Designing a minibinder against a DUF6455 domain-containing protein

The target is a DUF6455 domain-containing protein from Paracoccaceae: MIGYSETPLAWGLTRGMARVLGVNLAAAVVEGWLSRKELGHLVDRCEACSQKAACSAWLATAAGGPCPPVFCPNKSALEVLSLRH

Our starting minibinder is: SNHSLYHLGVIPMSEQDMKDDIILARLDRKKDIKDGKISKKQALEKILEIEDKLINRFRESLLAKGISKKETDRIVKKLKIKHRKQAIAFVKKQ

Predicted complex (target, then binder):
Amino acid sequence: MIGYSETPLAWGLTRGMARVLGVNLAAAVVEGWLSRKELGHLVDRCEACSQKAACSAWLATAAGGPCPPVFCPNKSALEVLSLRH
Amino acid sequence: SNHSLYHLGVIPMSEQDMKDDIILARLDRKKDIKDGKISKKQALEKILEIEDKLINRFRESLLAKGISKKETDRIVKKLKIKHRKQAIAFVKKQ
Repeated sequence: MIGYSETPLAWGLTRGMARVLGVNLAAAVVEGWLSRKELGHLVDRCEACSQKAACSAWLATAAGGPCPPVFCPNKSALEVLSLRH
Repeated sequence: SNHSLYHLGVIPMSEQDMKDDIILARLDRKKDIKDGKISKKQALEKILEIEDKLINRFRESLLAKGISKKETDRIVKKLKIKHRKQAIAFVKKQ
């Protein structure tokens, strides 16, 4: 299973993007709203993303628009998760 | 602020983020024990390794936020003791 030690940058960016939408990914897994496998897929998509520098810059503005940027490969998945809570 | 850490190229980690990641690491090893992939001893060793990395990453976030080395060392020492005890207790229950 993919975790922090394998991909710390992708892990941190995935968490940061989820946080903009008010989603706690670890709590979602513990509470059963998100499978551990799907959490791994979120991080894998972020690791494969060529836009990590743009993601970091977007997160740095702290503004947090109402939704993830269009380039984010996890945009749809995170938006769905945010609707559950 | 976590916002300013992204400007410095540092991925922020709060204490809660560290705790959440520790929980996930323990649950992953619990599954590995249940599936017969590793022993309890191997699971504890891996959990402690991951916890040390996570606590050290949290240490880096504290320093980057401007918390003094002295205060940071005090916080980290308490966290290492606490989470080591928790890891041992967690594995014993498996």

Every structure and every effect on binding we discuss is a computed prediction, not a measurement.

Step 1. D17W has the predicted effect of reducing target engagement relative to the parent sequence, here our starting design. D17, on the binder's second helix, forms salt bridges with the target's R15 and R19. Tryptophan packs against both arginines and G16, but it has no charge to offer, and packing apparently does not make up the difference. We keep D17.

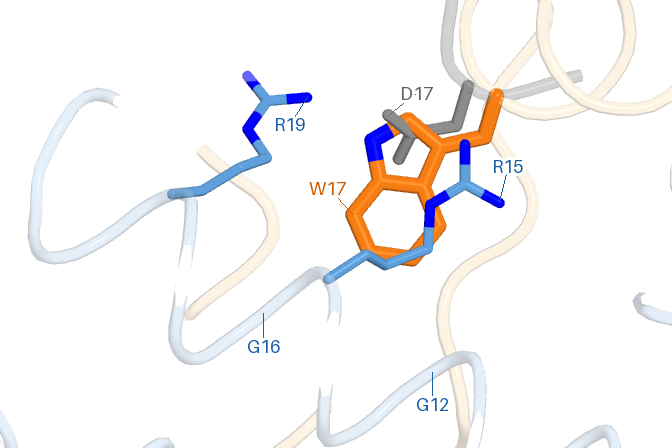
D17W beside target G12, R15, G16 and R19, with the old side chain in gray, the new one in orange and target residues in blue. Dashes in these pictures mark polar contacts in a single prediction; only those that persist from model to model count as bonds in the text.

Step 2. With R26L+R29Q+R57H, the binder is expected to bind more tightly. Positions 26 and 29, on helix 2, make no lasting target contact before or after. On helix 3, R57 packs against the target's Y4, and histidine keeps that packing while adding a hydrogen bond. That bond is a plausible cause, though we cannot separate the three edits. All three enter the parent sequence.

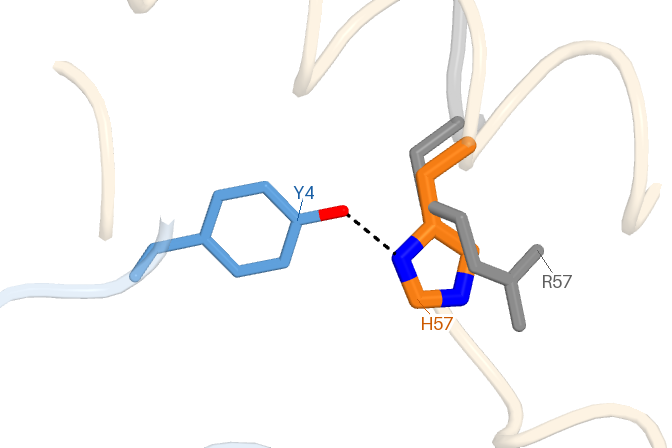
R57H next to target Y4.

Step 3. The modelled effect of D17S on binding, judged against the parent sequence, is a large reduction. Serine still hydrogen bonds to target R15 and R19, but the salt bridges and the packing on R15 are gone. Neither neutral replacement matches aspartate, so I infer that these arginines want a negative charge. D17 stays.

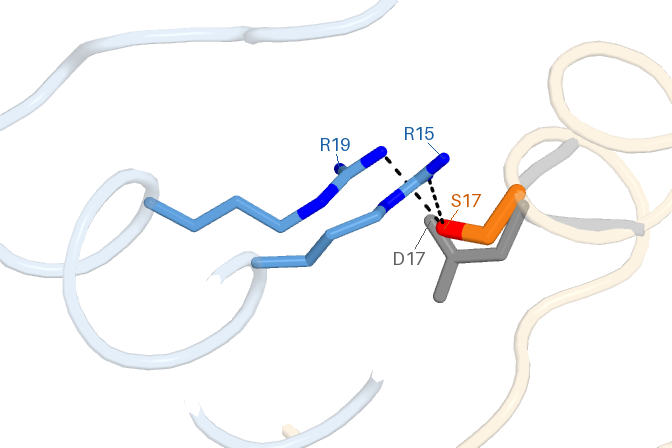
D17S with target R15 and R19.

Step 4. As a result of I11V+R84K, predicted affinity rises. I11, in the loop after the binder's first helix, lies against target L9, G12 and L13, while the shorter valine keeps only G12. Position 84, on helix 4, has no stable contact either way. Less packing hardly explains a gain, and we cannot say which edit is responsible. Both are carried forward.

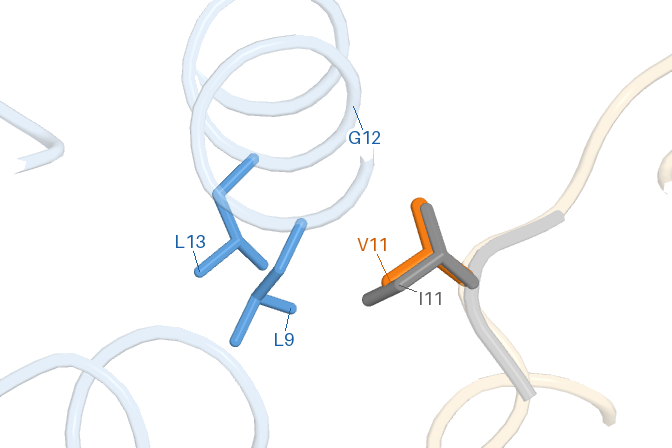
I11V with target L9, G12 and L13.

Step 5. S4L comes out better than the parent sequence in predicted binding. Neither serine nor leucine at this helix 1 position holds on to the target, and the binder's H7 actually loses a hydrogen bond to the backbone of target A60. The contacts do not account for the result, although leucine may favor the helix. S4L joins the parent sequence.

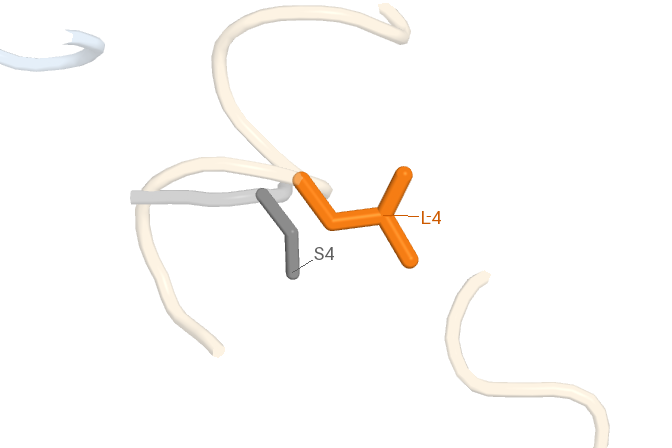
S4L, with no target residue near enough to draw.

Step 6. For Y6F, the prediction is sharply reduced engagement of the target. Y6, on helix 1, packs against target L59 and A60, whereas phenylalanine settles on nothing. Only a hydroxyl has been removed, so it may help seat the ring, though we see no hydrogen bond to confirm that. We keep Y6.

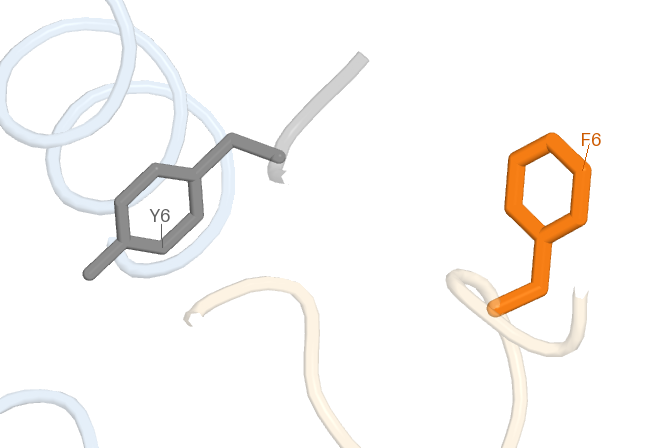
Y6F, with the old binder superimposed on the new pose and no target residue near enough to draw.

Step 7. With V11F+L27Q+K46N, we expect the binder to bind much less tightly. The loop phenylalanine packs on target L9 in place of G12, Q27 on helix 2 grazes target V30, and position 46 on helix 3 gives up its light touch on target S5 and E6. The binder shifts, gaining some contacts along helix 2 but losing the hydrogen bond from its H57 to target Y4. The ring may be too bulky for the loop position, but it is not tested alone. We keep none of these edits.

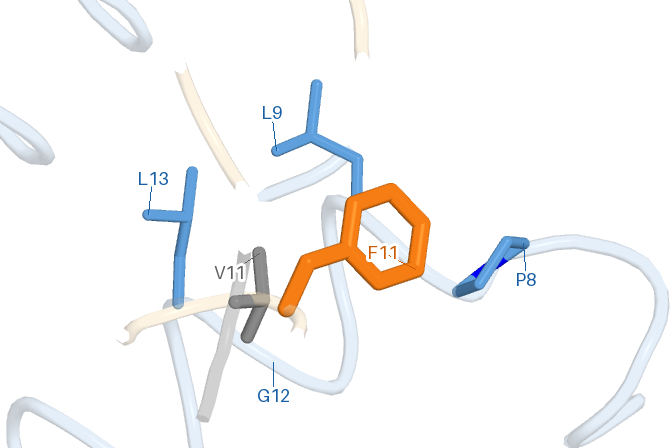
V11F among target P8, L9, G12 and L13.

Step 8. The computed effect of H3Y+M13L+L24P is a steep drop in binding. The binder's H3 packs on target A60 and hydrogen bonds to the backbone of A62, and tyrosine does neither. In the loop, residue 13 moves from target Y4 to W11 and R15. Proline loses the packing of binder L24 on target W11, A26 and V29, and the whole pose is different. A proline disrupting helix 2 is a natural suspect, but any of the three could contribute. The parent sequence stands.

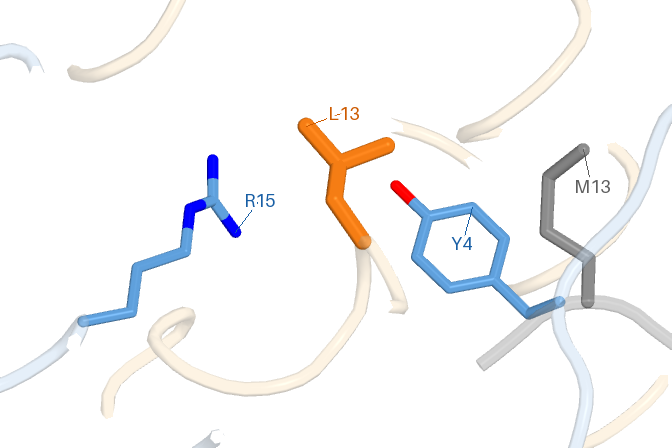
M13L with target Y4 and R15, the old binder superimposed on the new pose.

Step 9. L24Y+K53L costs a great deal of predicted affinity. In the parent sequence, L24 sits on the hydrophobic patch of target W11, A26 and V29, and K53 on helix 3 brushes target Y4 and S5. The variant has no reliable placement, so we cannot read its contacts. Tyrosine may crowd a patch that suits leucine, though K53L could also matter. Both edits are dropped.

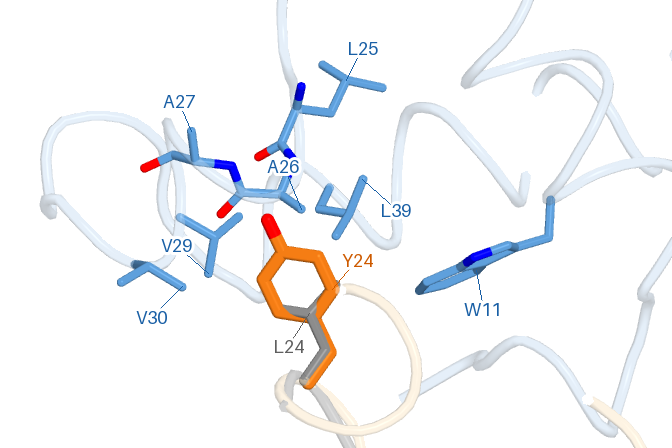
L24Y near target W11, A26, V29 and L39, the variant superimposed on the earlier design's pose.

Step 10. Set against the parent sequence, I23T+D28E+L54F is far worse in modelled binding. On helix 2, residue 23 skims target V30 before and after, while residue 28 trades its salt bridge with target R36 for packing on M1 and R36. On helix 3, F54 packs on target Y4 as leucine does, but the binder's M13 and H57 both let go of that tyrosine. Either the lost salt bridge or the disturbance around Y4 could be costly. Nothing is carried forward.

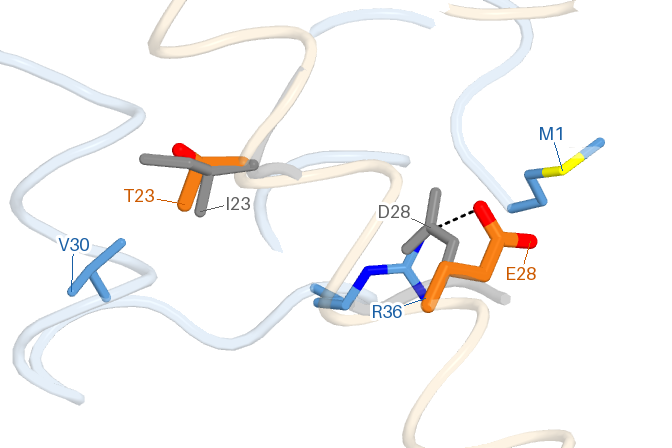
D28E and I23T with target M1, V30 and R36.

Step 11. K53W is predicted to weaken target engagement greatly. Where lysine only brushes target Y4 and S5, tryptophan packs on both and on P8, and the binder's D21 and I50 also reach Y4. But look at what goes: M13's packing on Y4, H57's hydrogen bond to it, and binder L24's packing on target W11. The large ring seems to displace more valuable contacts than it creates. We keep K53.

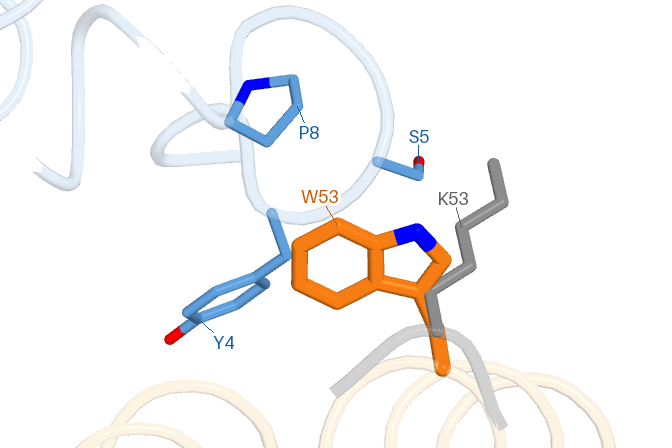
K53W against target Y4, S5 and P8.

Step 12. With Y6E+L54M, the binder is expected to hold the target far less tightly. Glutamate loses the packing on target L59 and A60, a nonpolar surface that offers little to a charge. Methionine still meets target Y4, but the pose shifts, and the binder loses H3's packing on target A60, D21's packing on W11 and H57's hydrogen bond to Y4. The result agrees with Y6F, although L54M may share the cost. Neither edit stays.

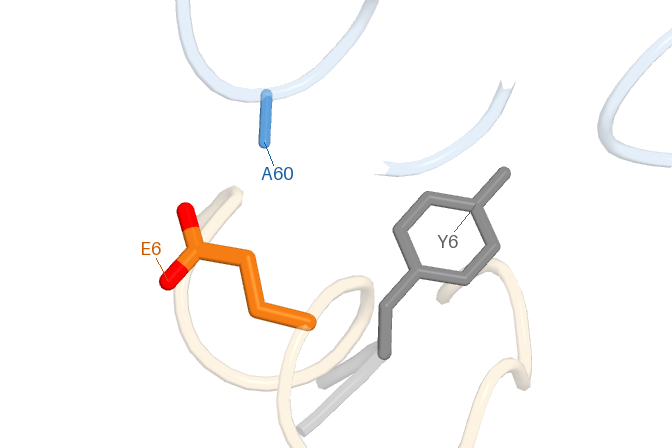
Y6E near target A60, the old binder superimposed on the new pose.

Step 13. The predicted effect of L27Q on binding, judged against the parent sequence, is neutral. Leucine has no lasting contact here, and glutamine just reaches target V30. This suggests that the loss in step 7 comes from V11F, K46N or the combination. With nothing gained, we keep L27.

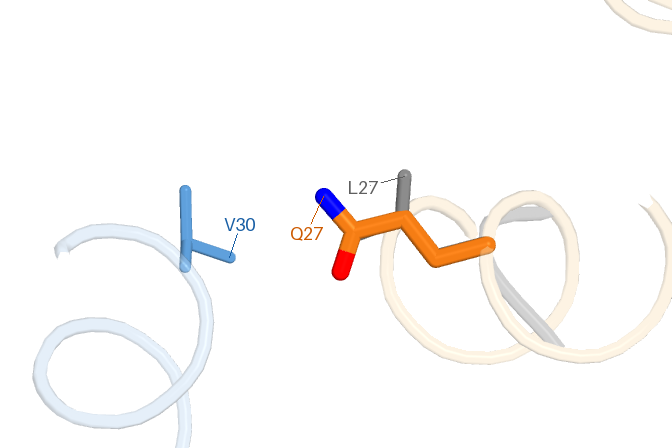
L27Q beside target V30.

Step 14. As a result of P12D, much of the computed affinity is lost. The loop proline only grazes target R15, and aspartate forms no salt bridge with it, nor any other stable contact. The binder shifts, so that its Y6 leaves target A60 and its M13 and L54 leave target Y4. I suspect proline's rigidity shapes the loop and so positions these contacts. P12 stays.

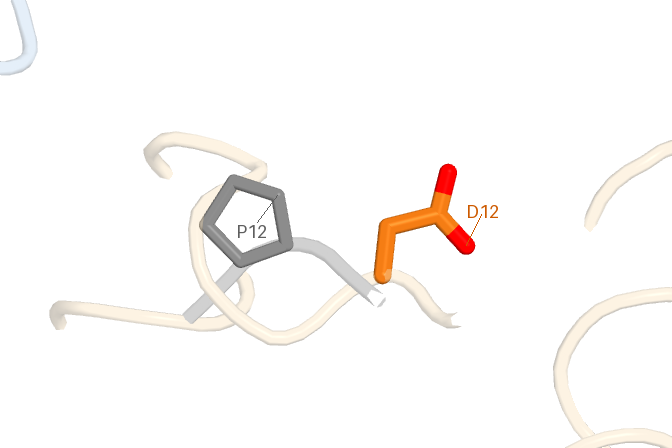
P12D, with no target residue near enough to draw.

Step 15. H3W+D17W+L27F compares very poorly with the parent sequence in predicted binding. The edits replace the histidine that meets target A60 and A62, the aspartate paired with target R15 and R19, and a leucine with no firm contact. No trustworthy pose emerges. D17W is already unfavorable alone, and we cannot tell what each of the other rings adds. All three are dropped.

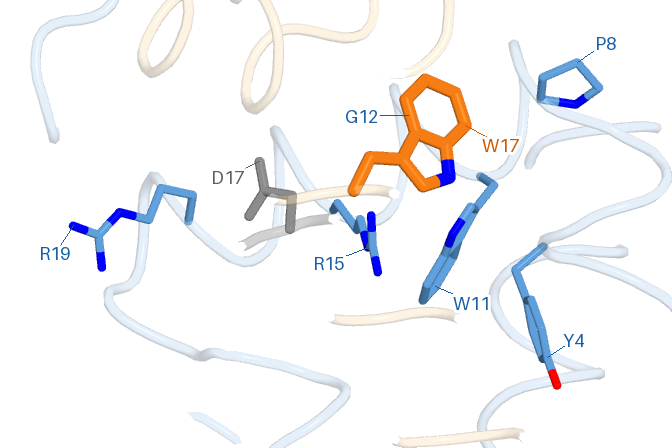
D17W with target W11, G12, R15 and R19 among the surrounding residues.

Step 16. I23T leaves modelled target engagement comparable to that of the parent sequence. Isoleucine and threonine both make only glancing contact with target V30, so this edge of the interface seems tolerant. I23T is therefore unlikely to explain step 10. We keep I23.

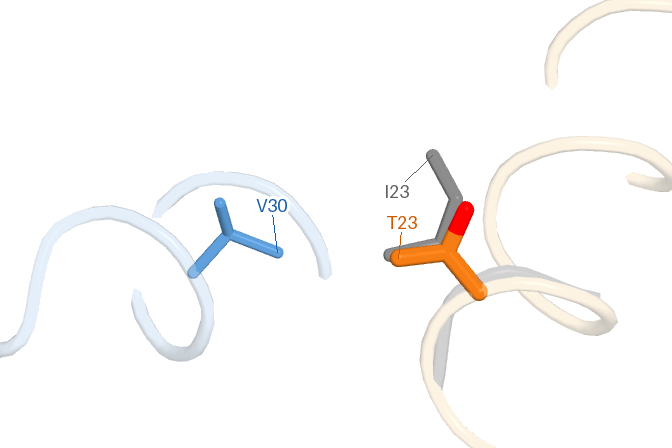
I23T beside target V30.

Step 17. With K82I+K85L, the binder is expected to bind less tightly. Both positions are on helix 4 and make no steady contact with the target in either form, so the interface offers no explanation. Replacing charged residues with hydrophobic ones may affect the binder's own fold. Both lysines stay.

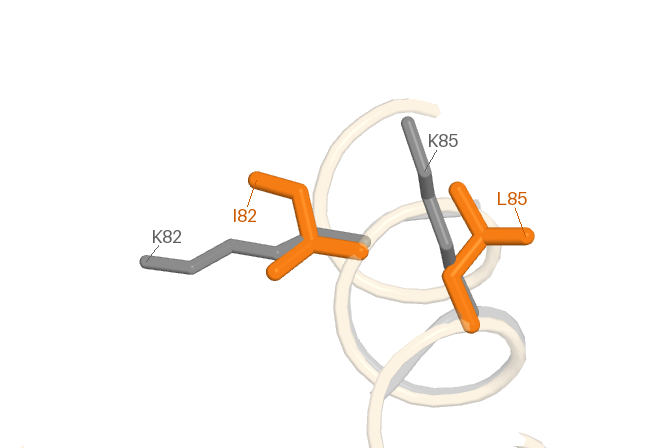
K82I and K85L, with no target residue near enough to draw.

Step 18. The effect of L54F on computed binding is a large reduction. Leucine packs on target Y4, but this time phenylalanine finds no stable contact. The pose shifts, and the binder's Y6, V11 and M13 lose their packing on target A60, G12 and Y4, respectively. The ring probably fits poorly among the residues around Y4. It could account for step 10 by itself, which leaves the effect of D28E unresolved. We keep L54.

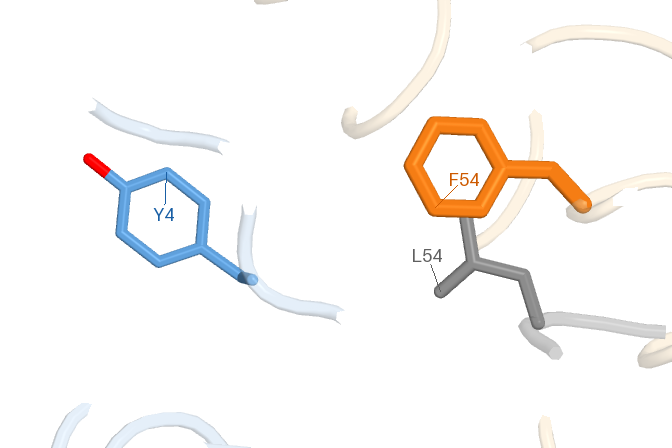
L54F near target Y4.

Step 19. As a result of V11I+D21K+L54I, predicted affinity falls steeply. In the parent sequence, V11 rests on target G12 and L54 on target Y4, while D21 on helix 2 packs against and hydrogen bonds to target W11 and forms a salt bridge with R15. The variant cannot be placed with confidence. Lysine would put a positive charge beside that arginine, a likely problem, though the edits are not separated. We keep none of them.

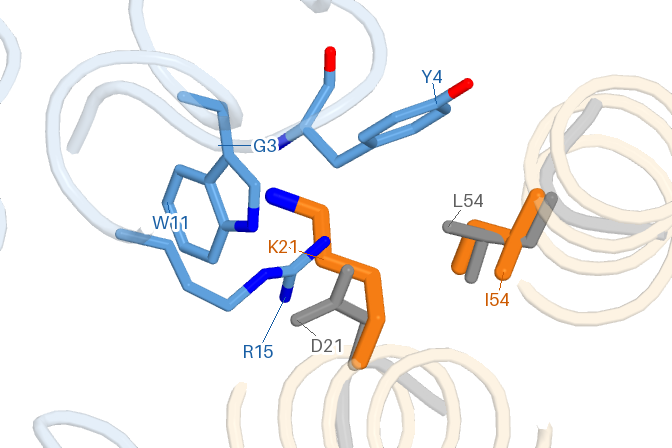
D21K and L54I with target Y4, W11 and R15, the variant superimposed on the earlier design's pose.

The best design overall is the parent sequence from step 5, carrying S4L+I11V+R26L+R29Q+R57H+R84K. It is predicted to bind far better than the start, with a confidently modelled interface.

Its sequence is: SNHLLYHLGVVPMSEQDMKDDIILALLDQKKDIKDGKISKKQALEKILEIEDKLINHFRESLLAKGISKKETDRIVKKLKIKHKKQAIAFVKKQ

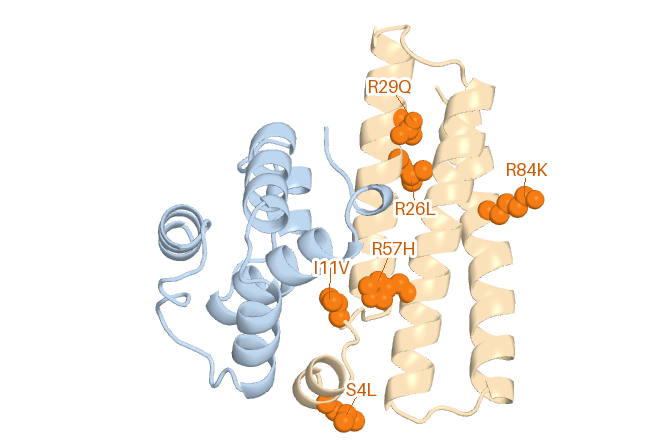
The final complex, with the target in pale blue, the binder in pale orange and side chains that differ from the start as orange spheres.

So what does this target want? The predictions favor acidic binder residues facing its arginines: D17 against R15 and R19, where the evidence is most direct, D21 against R15 and W11, and D28 against R36. They favor leucine at binder position 24, on the target's W11, A26 and V29. Around target Y4, they favor packing from the binder's M13, L54 and H57, with the histidine also supplying a hydrogen bond. On helix 1, they favor tyrosine at 6 against target L59 and A60, supported by histidines at 3 and 7, along with leucine at 4 for reasons the contacts do not reveal. In the loop, the preferred design has a compact valine at 11 over target G12, followed by proline.

Binder positions 23 and 27 tolerate the polar replacements tried. The predictions argue against removing the charge at 17, replacing Y6 or P12, putting large rings at 53 or 54 beside target Y4, and making both 82 and 85 hydrophobic. Extra packing is not expected to help when it displaces the contacts that already hold the binder in place.